Side-chain replacements in a minibinder against a Nudix hydrolase domain

The target is a Nudix hydrolase domain-containing protein. Its binding site combines a region rich in charged side chains with a neighbouring surface of loops and helices, where proline and leucine lie among polar groups.

Target sequence: MSEIWELLDMNRQKTGILHERGVTVPDGLYHLVVEIWIQKPNGDLLLTQRHPDKPLGLKWECSRGSAVAGEDGVLAAHRELLEEAGIFAPLDDIQFKGYTMHSHYITETYLYESPTNDITFNLQAEEVVDAKWVAPNEIERNLDEVIPDLWHRYCKYIKVG

Starting binder, 63 residues: SDDLDNFTEKEKVFYLLFYDYVKFRKEGGDFEEFKKIARKKYAKYSEYLPDLFDKLNEVFSYN

Predicted structure:
Amino acid sequence: MSEIWELLDMNRQKTGILHERGVTVPDGLYHLVVEIWIQKPNGDLLLTQRHPDKPLGLKWECSRGSAVAGEDGVLAAHRELLEEAGIFAPLDDIQFKGYTMHSHYITETYLYESPTNDITFNLQAEEVVDAKWVAPNEIERNLDEVIPDLWHRYCKYIKVG
Amino acid sequence: SDDLDNFTEKEKVFYLLFYDYVKFRKEGGDFEEFKKIARKKYAKYSEYLPDLFDKLNEVFSYN
Repeated sequence: MSEIWELLDMNRQKTGILHERGVTVPDGLYHLVVEIWIQKPNGDLLLTQRHPDKPLGLKWECSRGSAVAGEDGVLAAHRELLEEAGIFAPLDDIQFKGYTMHSHYITETYLYESPTNDITFNLQAEEVVDAKWVAPNEIERNLDEVIPDLWHRYCKYIKVG
Repeated sequence: SDDLDNFTEKEKVFYLLFYDYVKFRKEGGDFEEFKKIARKKYAKYSEYLPDLFDKLNEVFSYN
């Protein structure tokens, strides 16, 4: 059974319209995508590597995925992080940092600040083939290795917060 | 899960421009020179390029 999304309007309000993944999203409506940055006290960020069969395969990104019907963005970020990286971030500790509009989806950007440098990941999703901790300037120096706009969203929503 | 299934043509062209420009910058090239090259390479998509160059400039103006 395909993944079901509840579509948002241009103001990020739930429309009540349920949409099957893989069907074209109508103009003026948007599915919700969440991304979540995990930052250690030393400043290091978690990147995950996309499966080679996905669009932009093998590029690096932070943990991200589509919200399913019944989720708000915080719950989706919590779930995606747990499913992809095996990291439990308490819902109350997940910070909304901003959002970006695309043609047919909206990306909400979240941050979890780990209380310790000892946090580890355990890859659990078939969609992620590797993970690593990087200093932010390593992302800036290697923009050809990451998805487009990743560094821009980091600078806009995470670096200045 | 994956949010990139719904790329428009304009978005796909942006991603091509992004990686071309990252490479060009590593070779020491500047943005104005890149735009001249990109106008030739992506002439088929010329109607998108003004907006996409503005977006590309915004992406690289943080720092």

The binder lays its N-terminal loop against target R21, R50 and R64, while its first and third helices cover the target stretch from L143 to C155. All structures and effects described here are computed predictions, untested by experiment. Each mutant is made from the running best, initially the starting binder, and only an improvement is carried forward.

1. For F18->I, predicted affinity is greatly diminished versus the running best. F18, in the binder's first helix, rests against target P148, whereas the mutant cannot be placed reliably on the target. A flat aromatic ring probably fits the proline in a way that a branched aliphatic chain cannot.

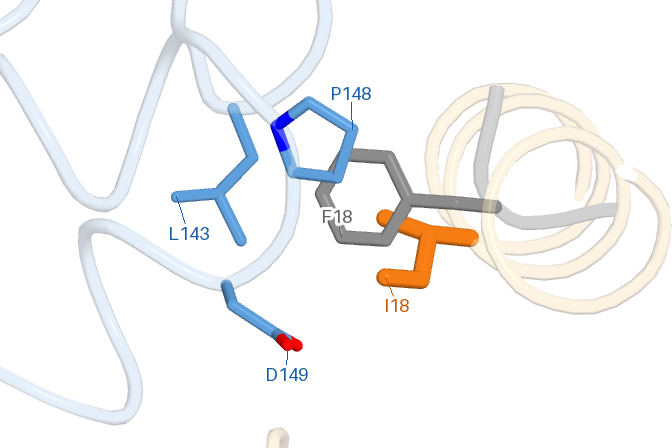
F18->I near target L143, P148 and D149, with the old side chain in gray, the new one in orange and target residues in blue. Here and below, any dashes link polar atoms that lie close in one sampled model; a bond that most other predictions lack is treated as absent in the text.

2. In the K26->E mutant, the modelled interaction with the target is preserved. The first-helix lysine forms a salt bridge with target D144, and glutamate puts a like charge there instead. Tolerance of this reversal suggests that the ion pair contributes little.

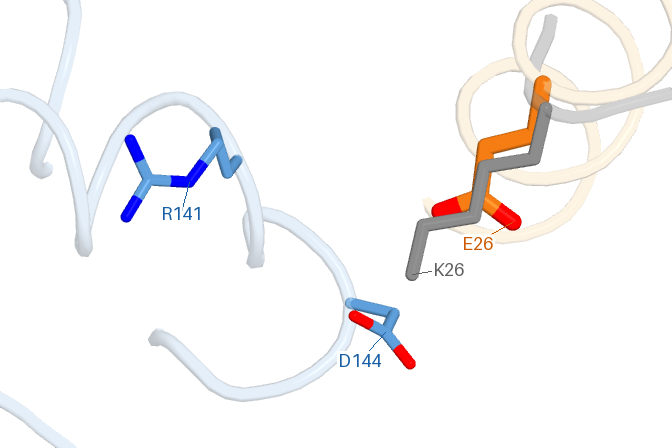
K26->E beside target R141 and D144.

3. With E58->I in place, the binder is expected to match the running best. Glutamate in the third helix lies against target H152, which isoleucine only grazes, so this contact seems dispensable.

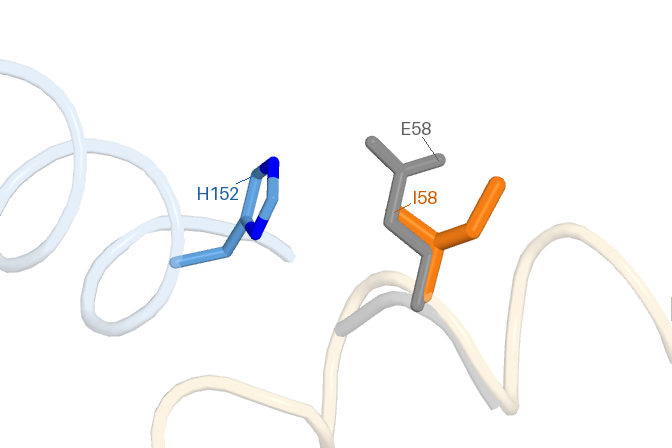
E58->I beside target H152.

4. As a variant of the running best, Y62->D is predicted to be about as effective a binder. The tyrosine, in the binder's C-terminal loop, leans on target C155. The shorter aspartate hardly reaches it, at no evident cost.

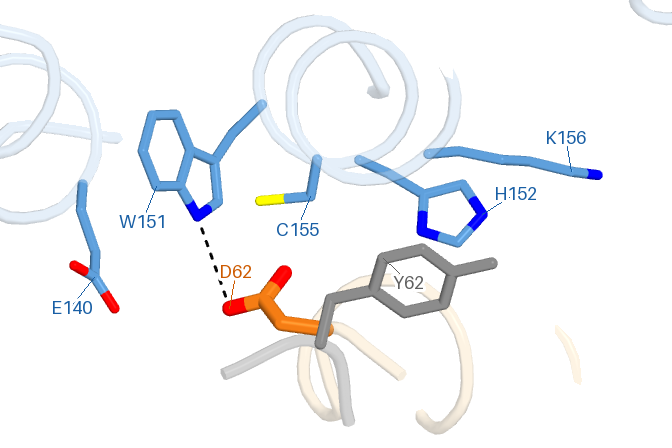
Y62->D with target H152, C155 and K156.

5. The interface after Y15->F is predicted to be more stable, and this mutant becomes the running best. The first-helix ring keeps its contact with target P148 and adds target L56, plausibly because losing the hydroxyl suits these nonpolar neighbours. Binder L4 also shifts from target R50, P55 and L56 to target Y105.

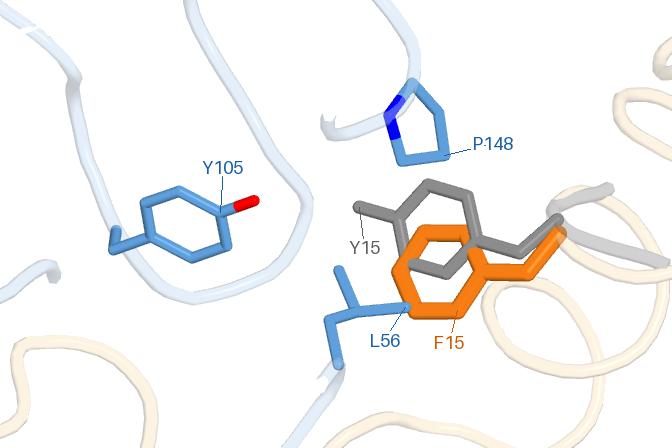
Y15->F among target L56, Y105 and P148.

6. For S1->D with V59->K, computed affinity falls far below that of the running best. The N-terminal residue loses a hydrogen bond to target E3. In the third helix, lysine keeps valine's contact with target H152 and pairs with target D149, while binder K55 loses its own salt bridge to that aspartate. The lysines may compete, but either replacement could be responsible.

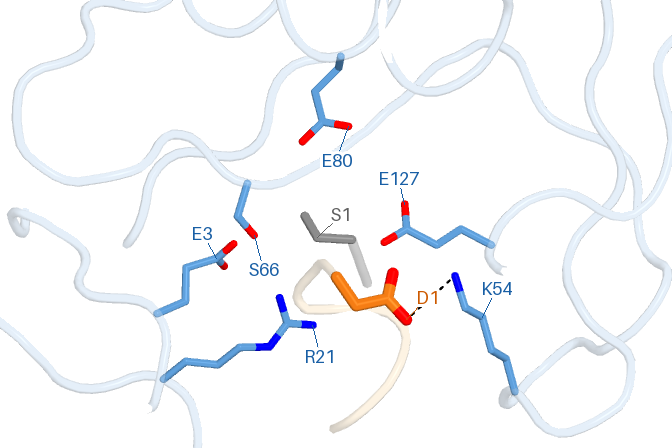
S1->D with target E3, R21 and S66.

7. In the mutant carrying F14->V and Y19->A, the predicted interaction is greatly weakened, and no dependable bound arrangement emerges. Both positions are in the first helix. F14 only brushes target P148 and D149, whereas Y19 contacts target K59, D144 and P148 and hydrogen-bonds to the backbone of target V146. Losing the tyrosine is the likelier cause, though it is not tested alone.

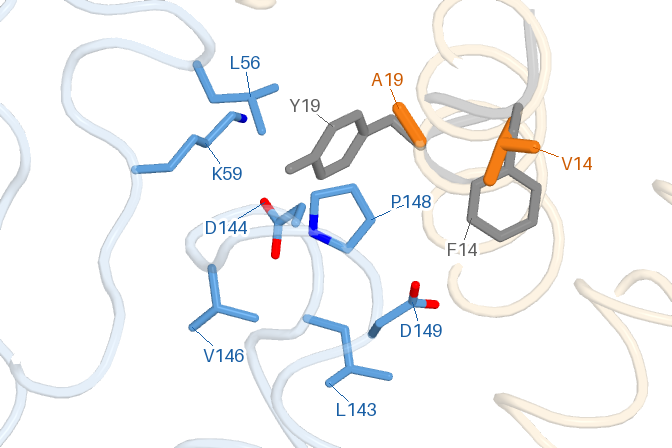
F14->V and Y19->A, laid onto the earlier design's pose, with target K59, D144, V146, P148 and D149.

8. With E58->D in place, the binder appears in the model to match the running best. Packing against target H152 gives way to a backbone hydrogen bond with it, and binder K55 loses its salt bridge to target D149. Position 58 again seems permissive.

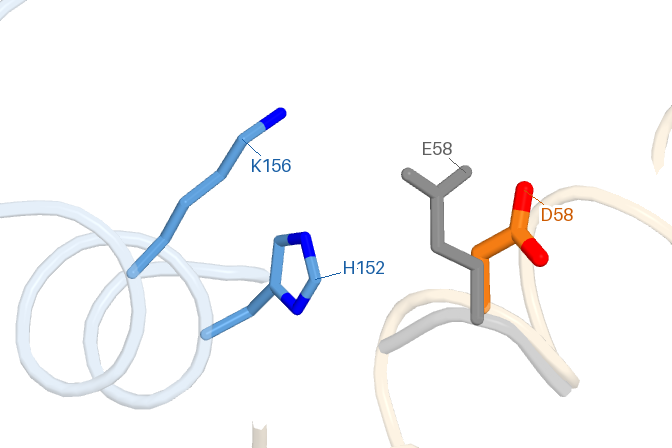
E58->D near target H152 and K156.

9. The K44->E mutant is expected to bind about as effectively as the running best. Neither side chain at this binder loop position makes lasting contact with the target, which probably explains why the charge matters little.

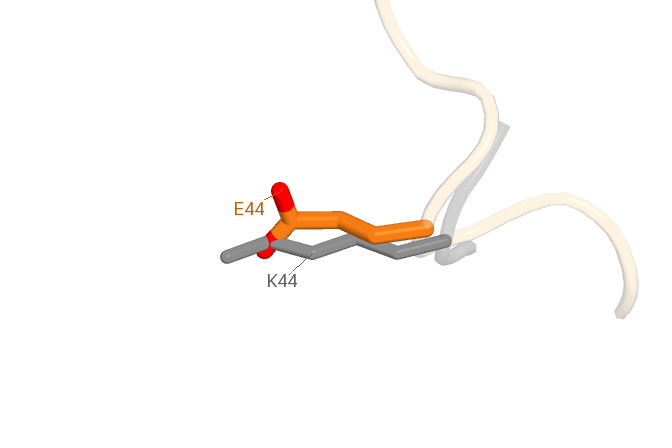
K44->E, with no target residue close enough to be drawn.

10. The interface after N6->Y is computed to be more stable, and the replacement is carried forward. Asparagine in the N-terminal loop scarcely reaches target G22. Tyrosine lies against target T24 and H104 and hydrogen-bonds to the backbone of target V25, so its broad ring and polar tip both seem useful. Nearby, binder D2 trades a salt bridge with target R50 for one with target R21 and gains hydrogen bonds to target S66.

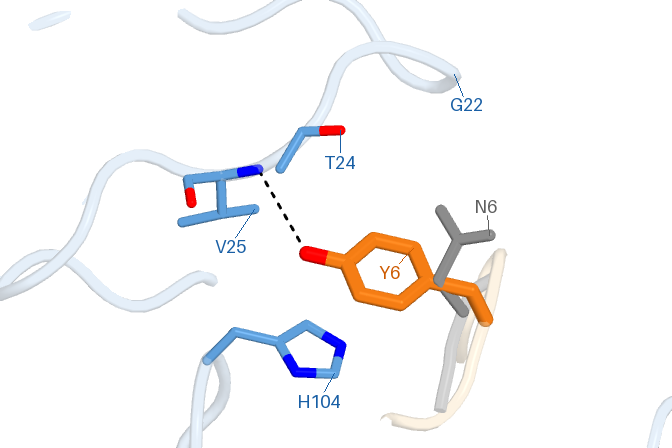
N6->Y with target G22, T24, V25 and H104.

11. For F14->Y with K55->H, predicted affinity is improved, and both replacements enter the running best. Where phenylalanine only skims the surface, Y14 presses against target D149 and hydrogen-bonds to it. From the third helix, H55 makes a hydrogen bond to the same aspartate in place of lysine's salt bridge. Donors converging from two helices may suit this carboxylate, but neither replacement can be credited separately.

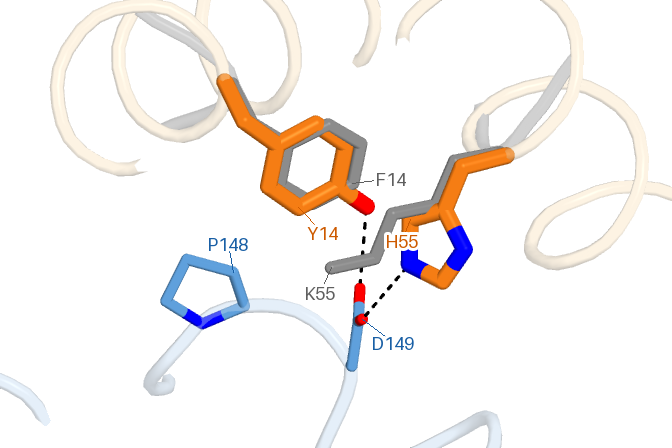
F14->Y and K55->H beside target P148 and D149.

12. In the D3->Q mutant, the computed interaction is preserved. The loop aspartate forms salt bridges with target R50 and R64, while glutamine makes only glancing contact with target W5, R21 and S66. Relief of repulsion from target E61, which lies close to the aspartate, may offset the loss.

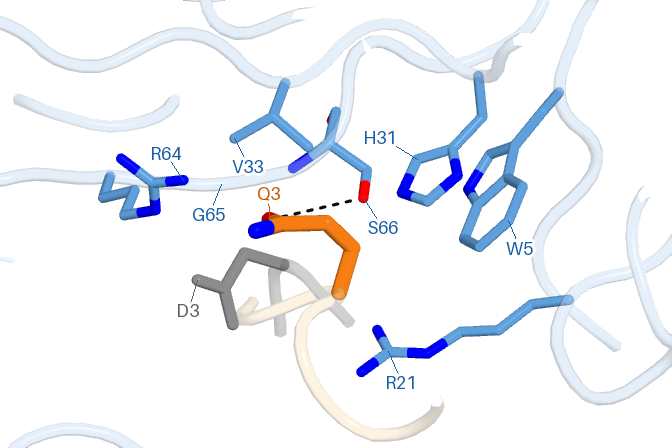
D3->Q with target W5, R21, R64 and S66.

13. With V22->I and H55->D in place, the binder is predicted to underperform the running best. Isoleucine in the first helix meets target L143 and D144, as valine does. Aspartate at binder position 55 loses the hydrogen bond to target D149 and finds no steady partner. Placing an acid near an acid is the more obvious suspect, although the bulkier isoleucine may contribute.

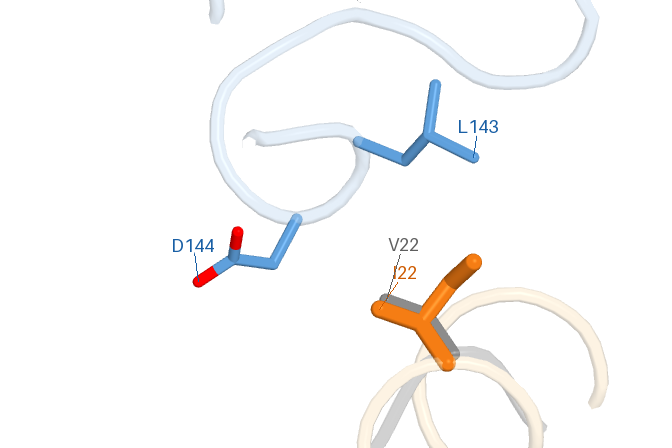
V22->I beside target L143 and D144.

14. As a variant of the running best, Y62->F is modelled as a similarly effective binder. Both rings rest on target H152, C155 and K156, so the hydroxyl appears unnecessary in this terminal loop.

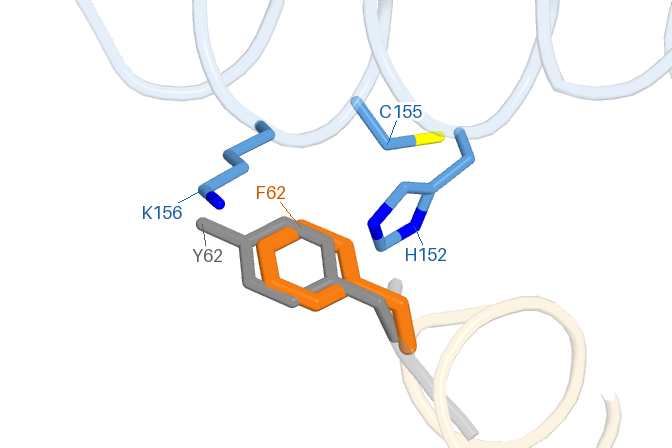
Y62->F beside target H152, C155 and K156.

15. The interface after F15->D and V59->Y is expected to be far less stable. Binder position 15 keeps target P148 but loses target L56, and the larger residue at 59 touches target D149 as well as H152. A charge against a nonpolar patch is probably costly, and tyrosine may crowd the target aspartate; the two effects cannot be separated.

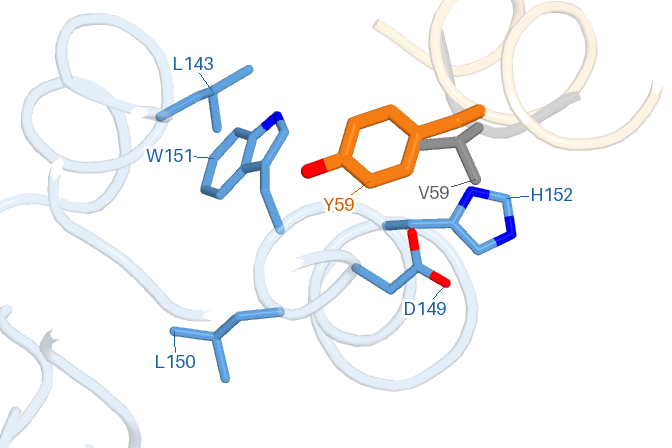
V59->Y with target L143, D149 and H152.

16. For S1->R, predicted affinity is retained from the running best. A backbone hydrogen bond to target E80 is exchanged for a salt bridge with target E3, suggesting that the binder's N-terminus can change acidic partners with little net effect.

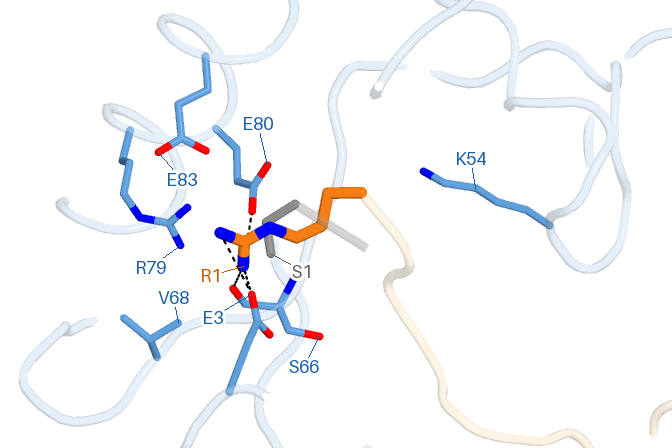
S1->R with target E3, E80 and E83.

17. In the D3->N mutant, the interaction is predicted to be preserved. Asparagine gives up the salt bridges to target R50 and R64 and hydrogen-bonds to the backbone of target D53. As with glutamine, lost attraction may be balanced by lost repulsion from target E61.

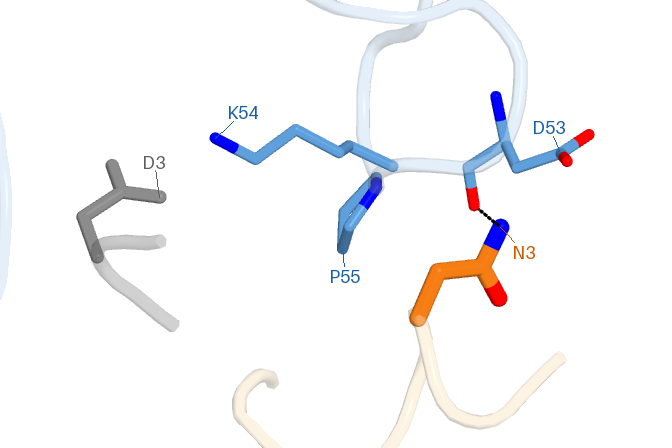
D3->N, with the old binder laid onto the new pose, near target D53, K54 and P55.

The best design overall is mutant 11, which carries N6->Y, F14->Y, Y15->F and K55->H. It is predicted to bind far better than the starting binder, with a confidently modelled interface.

Final sequence: SDDLDYFTEKEKVYFLLFYDYVKFRKEGGDFEEFKKIARKKYAKYSEYLPDLFDHLNEVFSYN

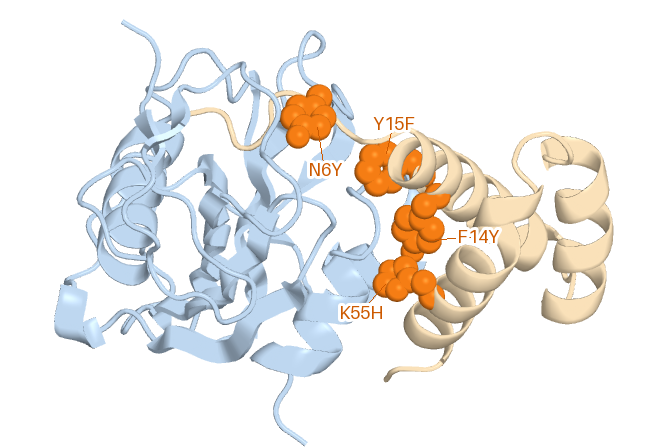
The final complex, with the target in pale blue, the binder in pale orange and side chains that differ from the start as orange spheres.

The predictions favor a binder whose first helix presents aromatic rings around target P148. These are F15, which also reaches target L56, together with F18 and probably Y19, which bonds to the target backbone. They also favor tyrosine at binder position 6, against target T24 and H104, and the pair Y14 and H55 as hydrogen-bond partners for target D149. Tyrosine seems to suit sites that offer its hydroxyl a partner, and phenylalanine the nonpolar patch.

Binder positions 1, 3, 26, 44, 58 and 62 tolerate the single replacements tried, even where a salt bridge is lost. The clearest change to avoid is exchanging the ring at position 18 for isoleucine. With less certainty, because the evidence comes from paired replacements, the predictions also argue against truncating Y19, placing an acid at 15 or 55, or putting a long or bulky side chain in place of V59.